# Fitting a minibinder to the ribosomal silencing factor RsfS

Target, RsfS from Gammaproteobacteria: MQGTQLVEFITEQLEDMKAKDIVVLDVAKLSPMADKIIVCTGTSSRHCRAVANSLLVEAKKAQMPPLGIEGLKEGGWVLLDMNEIIVHVMDQEHRDLFRLEQLWGGDSKHLNN

Starting binder, 69 residues: MKLSLINFLKMSPEEIKEAIKSAPPEEVKEFRGKLRGAKVLLELIKENGGIDPRQERIEEIVEFVLSQQ

Computed backbone of the complex, before any changes:
Amino acid sequence: MQGTQLVEFITEQLEDMKAKDIVVLDVAKLSPMADKIIVCTGTSSRHCRAVANSLLVEAKKAQMPPLGIEGLKEGGWVLLDMNEIIVHVMDQEHRDLFRLEQLWGGDSKHLNN
Amino acid sequence: MKLSLINFLKMSPEEIKEAIKSAPPEEVKEFRGKLRGAKVLLELIKENGGIDPRQERIEEIVEFVLSQQ
């Protein structure tokens, strides 16, 4: 599973877990480590952990185990390294630090804003 | 105090260095991994319109922590 299919797989799992404000960012020109970053928001550290853990489980079932996962115990900001895609699951406070909406002038592919 | 960018925004370099030294090594490793991911986000923001003073401060903290090996 690659490229667009992997993005769709990940975003579907995040949507199923009710993650908010899901965005897909193209970073291939900026990083040798990844082609894309996906960022989403959980409503609490418990919700972020649940979202991240669900993605971990489903990725393993699809024979695409993440290369790494960071911050799962704490939960307020979890990173999953899915090789060509890096996934950030953040609570609102961490999400707000980056002000990502400036990248698209206020419009985005958010599911809920 | 836990390792967090939010807390570090309120701290001096000396306080950040001490917090890292005092934290469990596994927590430091996870935090550094997240900061490497955040660095890419910040680079994207800079390429697409520049960063504001708070984002500049976050970038400074990220670079400082990652340089402390």

The site on the target is largely hydrophobic. Its strands supply L25, I37, W77, L79 and H88, with the acidic E70 nearby; loops supply V27, L30, S31 and R99; and its helical part supplies L97, F98, L100, Q102 and L103. The binder lays its third helix across this surface, flanked by contacts from its first and fourth helices.

All structures and changes in binding described here come from computation, not experiment. Each trial modifies the running best, initially the starting binder, and is compared with it.

## Trial 1: G37→S + L41→I

Predicted binding to the target, given G37→S + L41→I, rises. In the binder's third helix, G37 only grazes the target's strands, whereas serine offers a small hydroxyl that hydrogen-bonds to target H88. One turn along, I41 keeps the leucine's contacts with target I37 and H88 and adds L25. Binder E30 also gains a hydrogen bond to the backbone of target G71. Either replacement could account for the gain, and both are carried forward.

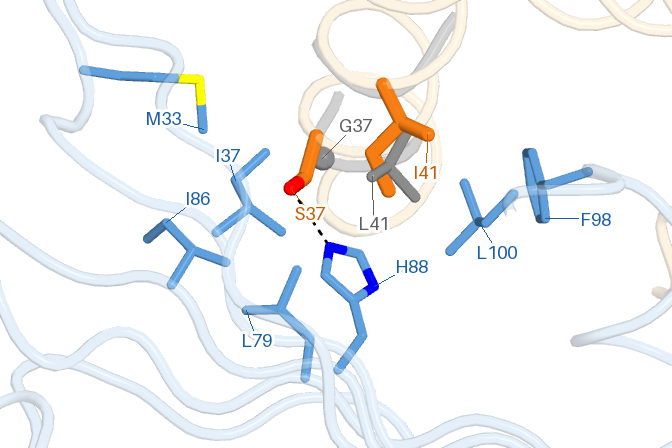
G37→S and L41→I near target I37, L79 and H88, with old side chains gray, new ones orange and target residues blue. The close-ups each come from a single predicted structure, whose polar contacts are dashed; only those that persist from model to model count as bonds in the text.

## Trial 2: K34→A + L44→W

The K34→A + L44→W variant is predicted to bind far less strongly than the running best. Binder K34, in the third helix, lies against target W77 and L79 and hydrogen-bonds to the W77 backbone; alanine retains only the W77 packing. W44 reaches more of the target than leucine does, adding V27, L100 and the D26 backbone, but binder G50 loses its hydrogen bond to target Q102. Shortening residue 34, crowding at 44, or both may be responsible.

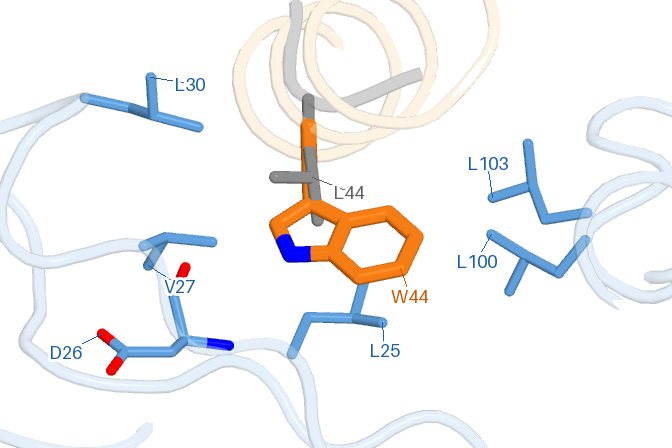
L44→W among target L25, D26, V27, L30, L100 and L103.

## Trial 3: M1→P + L44→Y

Following M1→P + L44→Y, modelled binding is enhanced. Neither residue at the binder's N-terminus holds a steady contact. Y44 keeps the leucine's contacts with target L25, L30 and L103 and extends to D26 and V27, while binder I41 and I45 now meet target F98. A single flat ring plausibly suits this shallow hydrophobic patch, although a contribution from the proline cannot be excluded. Both replacements stay.

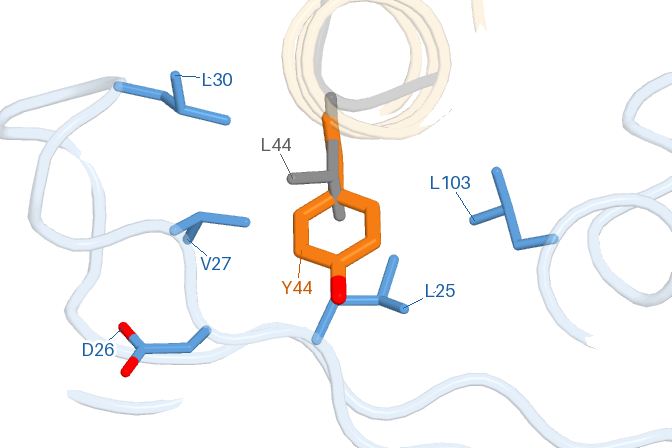
L44→Y beside target L25, D26, V27, L30 and L103.

## Trial 4: E43→L + I58→Q

Predicted binding, given E43→L + I58→Q, drops sharply, and the variant has no reliable placement on the target. In the running best, E43 only brushes target L30, while I58, in the fourth helix, rests on target L97. A polar glutamine may disrupt that hydrophobic contact or the binder's own packing, but no contacts are available to test the idea.

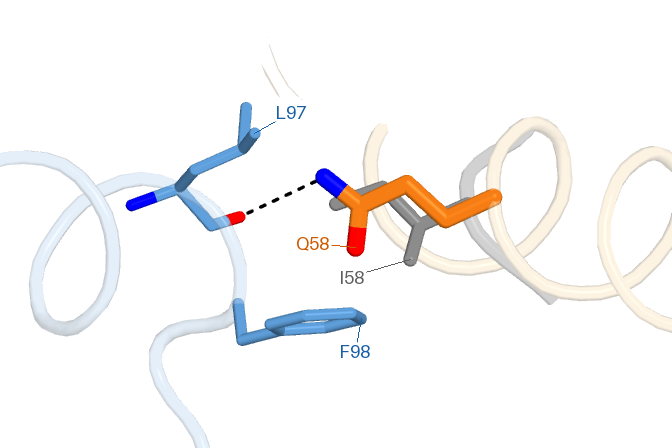
I58→Q with target L97 and F98.

## Trial 5: Y44→I + I45→T + E47→R

The Y44→I + I45→T + E47→R variant appears in the model to bind less strongly than the running best. I44 gives up the ring's contacts with target D26, V27 and L103. T45 trades packing on target F98 for a hydrogen bond to its backbone, and binder G50 again loses its bond to target Q102. Residue 47 hardly meets target L30 with either charge. Reduced hydrophobic cover at 44 and 45 is a reasonable explanation.

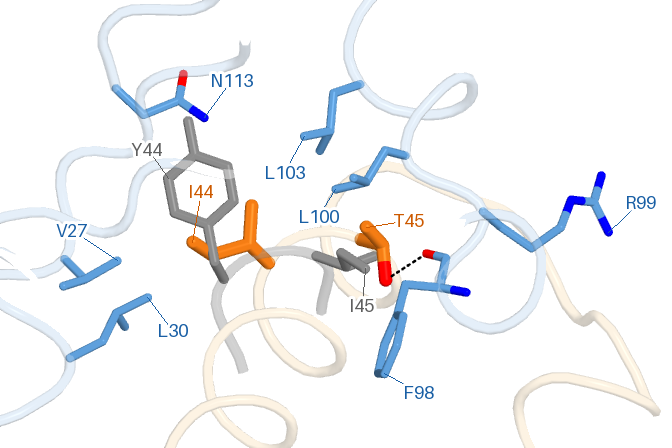
Y44→I and I45→T near target V27, L30, F98, L100 and L103.

## Trial 6: E30→V + E43→F

Following E30→V + E43→F, computed binding is reduced. Binder V30 still touches target E70 but cannot make the glutamate's hydrogen bond to the G71 backbone, and binder K34 loses a backbone hydrogen bond to E70. F43 gains packing on target L30. The added hydrophobic contact apparently does not repay the polar bonds lost at the other end of the third helix.

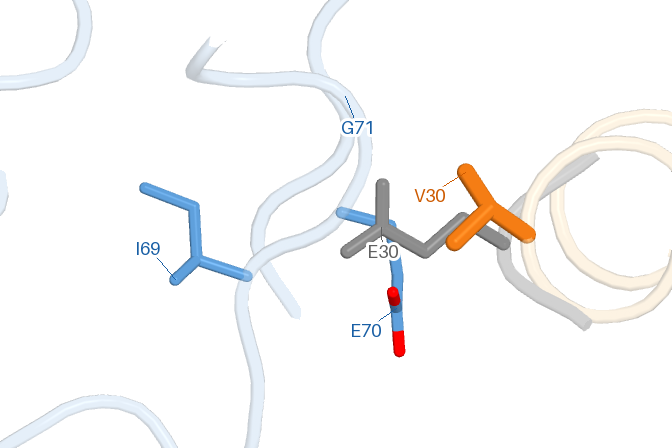
E30→V beside target I69, E70 and G71.

## Trial 7: I6→P + K34→R + Y44→F

Predicted binding, given I6→P + K34→R + Y44→F, rises. P6, in the first helix, meets target E93, H94 and L97 as isoleucine does, and binder L9 now joins in on L97. R34 preserves the lysine's hydrogen bonds and its packing on target W77 and L79, and also lies against E70. F44 covers the same residues as tyrosine. The gain cannot be assigned to any one replacement, and all three pass into the running best.

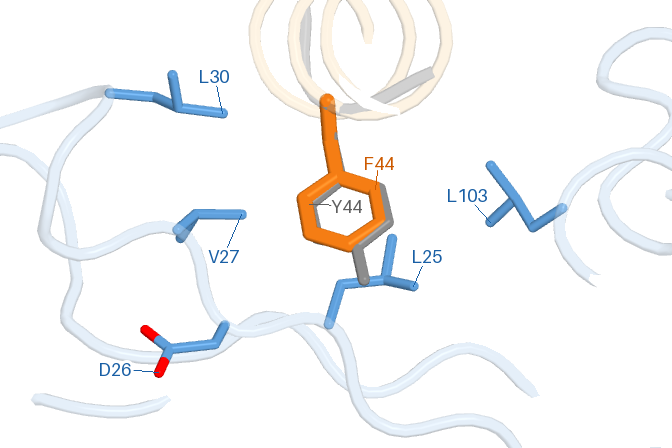
Y44→F against target L25, D26, V27, L30 and L103.

## Trial 8: V40→I + R54→I

The V40→I + R54→I variant is expected to bind about as strongly as the running best. Binder V40 sits on target V27, S31 and I37, and isoleucine adds M33. In the fourth helix, I54 removes a positive charge from beside target R99 but makes no steady contact. Both changes look chemically sensible, yet together they bring no clear benefit and are not kept.

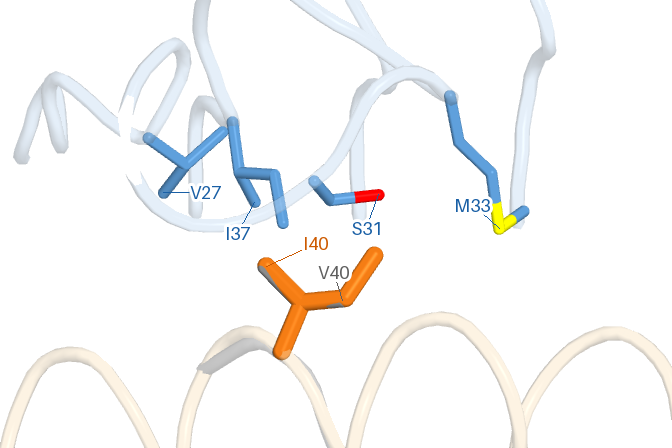
V40→I among target V27, S31, M33 and I37.

## Trial 9: A19→V + F44→Y

Following A19→V + F44→Y, modelled binding is essentially unaltered. Residue 19, in the binder's second helix, has no lasting contact in either form. Y44 touches the same target residues as F44, which suggests that the ring matters and the hydroxyl is optional. The running best retains A19 and F44.

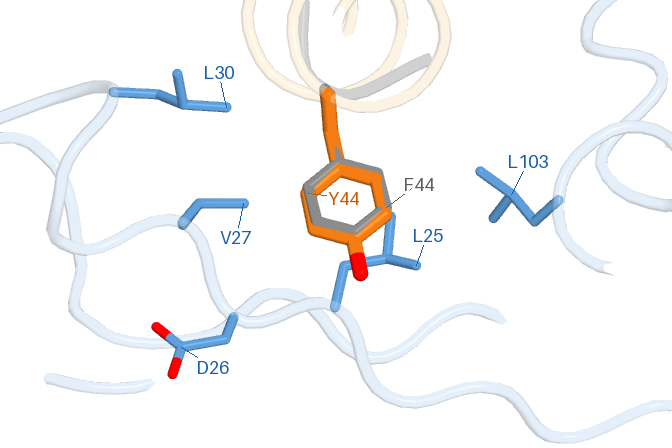
F44→Y beside target L25, D26, V27, L30 and L103.

## Trial 10: E30→K + G50→I

Predicted binding, given E30→K + G50→I, drops steeply. Binder K30 offers the opposite charge to target E70, yet forms no salt bridge and forfeits the hydrogen bond to G71. In the loop after the third helix, I50 loses the glycine's backbone hydrogen bond to target Q102. Glycine permits backbone angles that a β-branched residue resists, so a distorted loop may add to the cost.

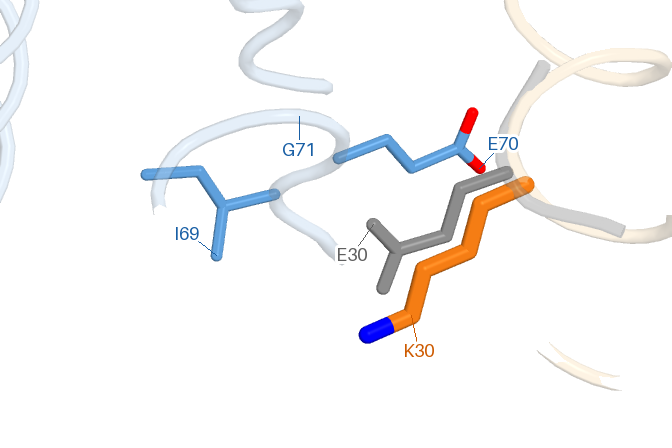
E30→K near target I69, E70 and G71.

## Trial 11: E30→R + R36→E

The E30→R + R36→E variant is computed to bind less strongly than the running best. Binder residue 36 only skims target M33 before and after. R30 touches target E70 but, like valine and lysine, lacks the bond to G71. The common thread suggests that an acceptor for the target's backbone is worth more here than a charge complementary to E70.

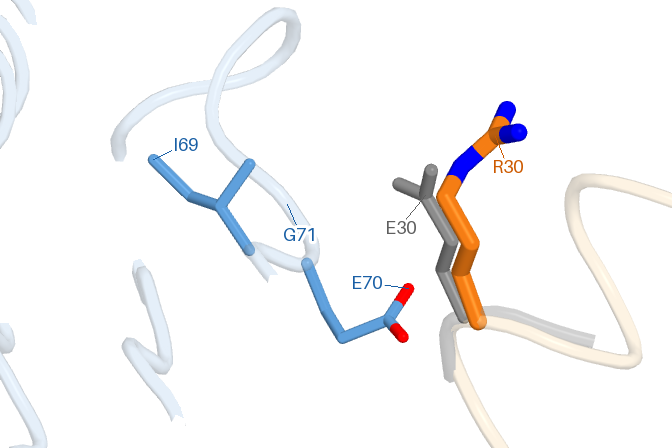
E30→R beside target I69, E70 and G71.

## Trial 12: R34→K + R54→E

Following R34→K + R54→E, predicted binding is little changed. K34 keeps the packing on target E70, W77 and L79 and the hydrogen bond to the W77 backbone, though the backbone bond to E70 goes. E54 turns a like-charge pairing with target R99 into a salt bridge. Either small effects cancel or neither matters much; exposed salt bridges often yield little because water competes for both partners. The pair is not adopted.

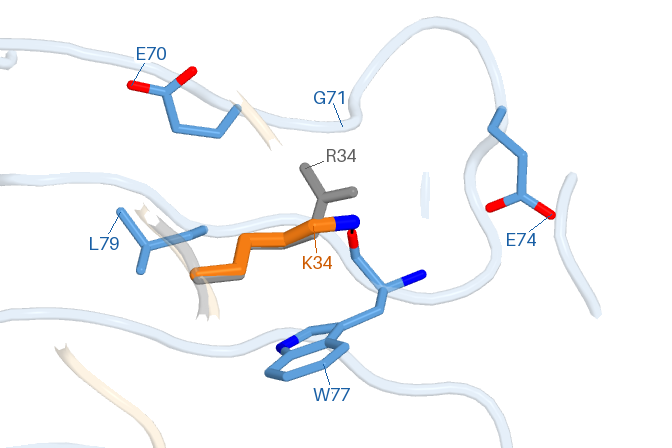
R34→K near target E70, G71, W77 and L79.

## Trial 13: L5→F + V40→A

Modelled binding, given L5→F + V40→A, falls a long way, and no trustworthy complex emerges. In the running best, binder L5 fits against target W77 and L97, and V40 against V27, S31 and I37. Phenylalanine might crowd the first spot and alanine underfill the second, but both explanations are conjecture.

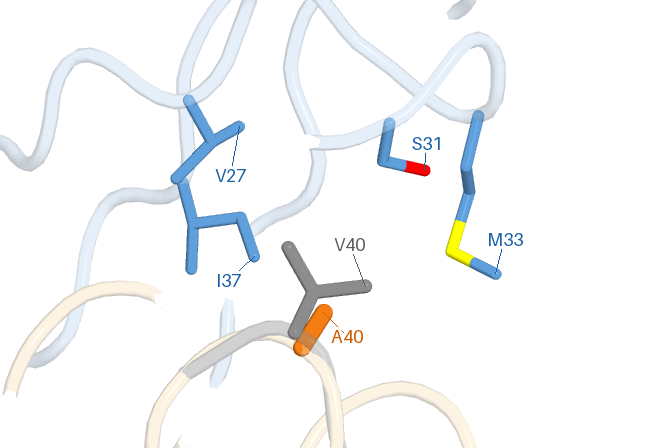
V40→A, laid onto the earlier design's pose, with target V27, S31, M33 and I37.

## Trial 14: R34→N + N48→L

The R34→N + N48→L variant is predicted to bind much less strongly than the running best. N34 still touches target W77 and L79 and bonds to the W77 backbone, but loses its contacts with E70. At the end of the third helix, L48 packs against target L103, which asparagine scarcely reaches. These modest changes do not fully explain so large a loss. Removing the positive charge that lies near both binder E30 and target E70 may contribute.

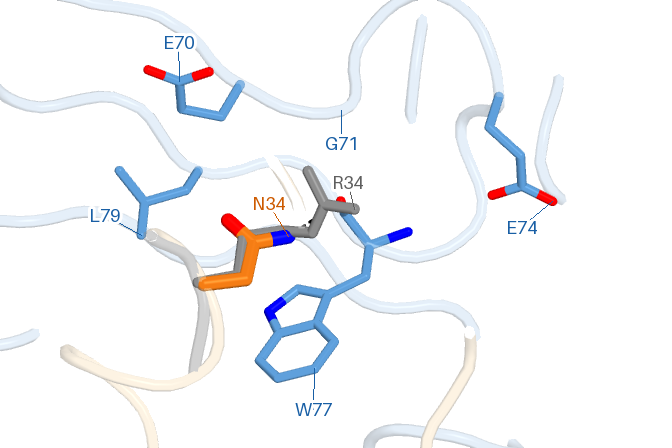
R34→N among target E70, G71, W77 and L79.

## Trial 15: R36→I + V40→Y

Following R36→I + V40→Y, computed binding is about the same. Binder I36 makes a fuller contact with target M33 than arginine does. Y40 leaves target V27 and I37 and lies along the loop from L30 to M33. Position 40 thus seems to have room for a larger side chain, which here exchanges one surface for another. Neither replacement is retained.

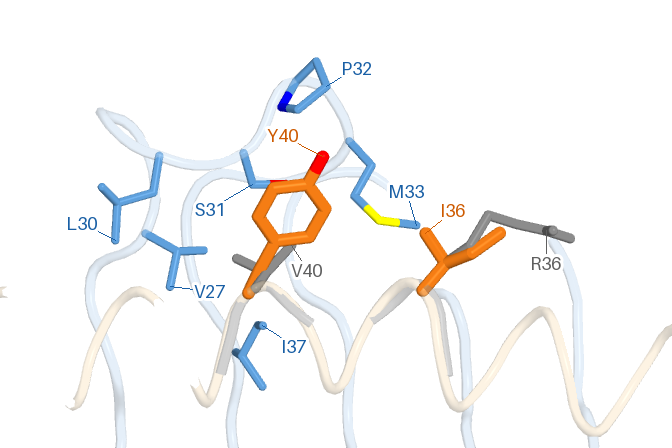
R36→I and V40→Y by target V27, L30, S31, P32, M33 and I37.

## Trial 16: G33→I + Q55→E

Predicted binding, given G33→I + Q55→E, drops. Binder I33 gains packing on target E70, while its neighbor R34 loses the backbone bond to that residue. In the fourth helix, Q55 hydrogen-bonds to the target's F98 backbone and to Q102, and E55 does neither. Glutamate has nearly the same shape but no amide donor, a likely reason for part of the decline.

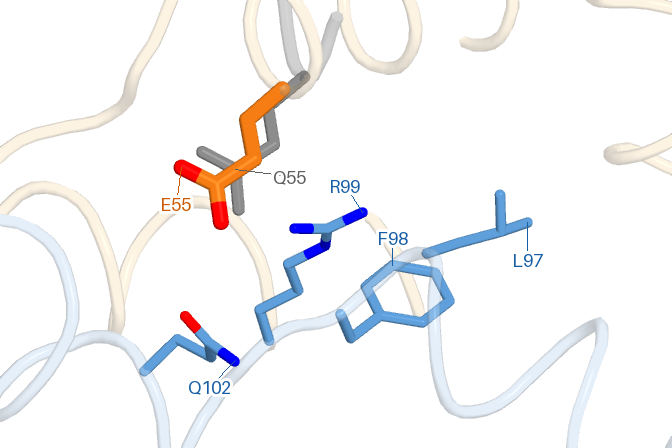
Q55→E near target L97, F98, R99 and Q102.

## Trial 17: R34→F + Q55→M

The R34→F + Q55→M variant is expected to bind far less strongly than the running best. F34 spreads over target E70, G71, W77, V78 and L79, and M55 rests on F98, but the hydrogen bonds from both positions disappear. Binder L9 and L35 also lose their contacts with target L97 and W77, respectively. Hydrophobic contact appears to be a poor substitute for these polar groups, though the two costs cannot be separated.

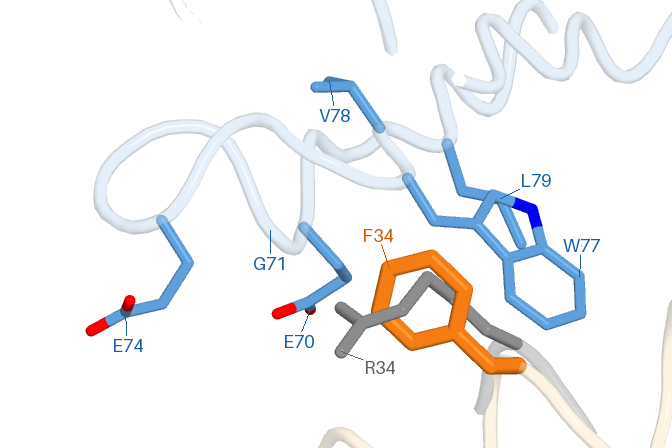
R34→F against target E70, G71, W77, V78 and L79.

## Trial 18: E43→V + F44→W + D52→Y

Following E43→V + F44→W + D52→Y, modelled binding is greatly reduced, and the binder cannot be placed with confidence. In the running best, E43 is peripheral, F44 covers the patch around target V27, and D52, in the loop, forms a salt bridge with target R99. Tyrosine cannot make that bridge, and tryptophan may be too bulky at 44, but the cause remains unresolved.

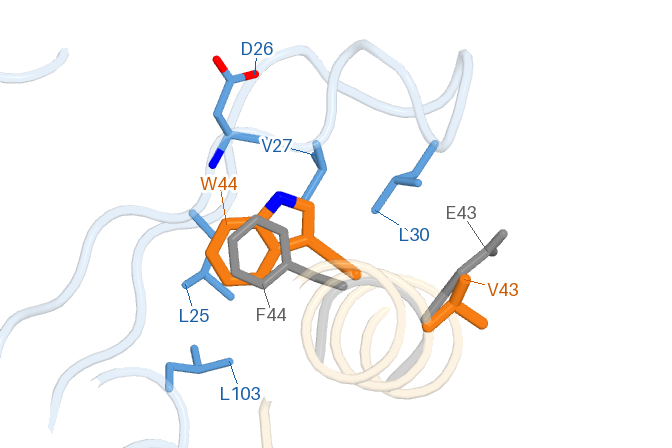
E43→V and F44→W, laid onto the earlier design's pose, with target L25, D26, V27, L30 and L103.

## What the target wants from a binder

The best design overall comes from trial 7 and differs from the start by M1→P + I6→P + K34→R + G37→S + L41→I + L44→F. It is predicted to bind far better than the starting binder, with a confidently modelled interface.

Final binder: PKLSLPNFLKMSPEEIKEAIKSAPPEEVKEFRGRLRSAKVILEFIKENGGIDPRQERIEEIVEFVLSQQ

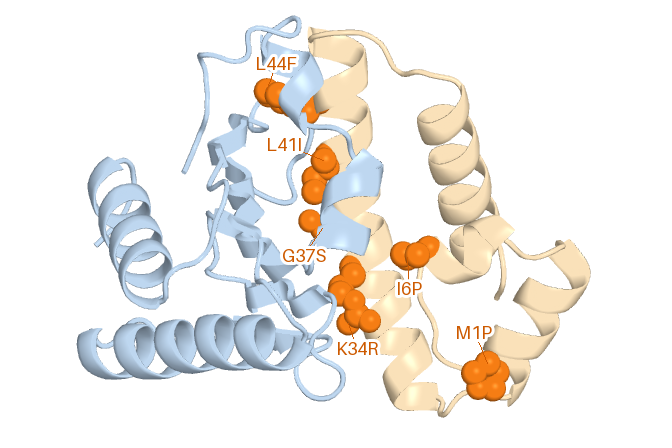
The final complex, with the target pale blue, the binder pale orange and side chains that differ from the start as orange spheres.

Because replacements come in groups, the preferences at individual positions are inferences. The predictions favor a hydrophobic face on the binder's third helix: phenylalanine or tyrosine at 44 over target L25, V27, L30 and L103, isoleucines at 41 and 45 reaching target F98, and valine or a larger hydrophobic residue at 40. Binder L5, P6, L9 and I58 surround target L97.

They also favor precisely placed polar groups on the binder: E30 for the target's G71 backbone, a long basic residue at 34 along target W77, S37 for target H88, Q55 for the target's F98 backbone and Q102, and the G50 and D52 loop for target Q102 and R99.

The variants predicted to bind worse suggest avoiding tryptophan at 44, short or aromatic residues at 34, basic or hydrophobic residues at 30, and loss of the amide at 55. Changes at binder positions 5, 43, 50, 52 and 58, and alanine at 40, also warrant caution. Charge matching at 54 and extra bulk at 40 show no clear predicted reward, so added contact is best sought where it leaves the existing hydrogen bonds intact.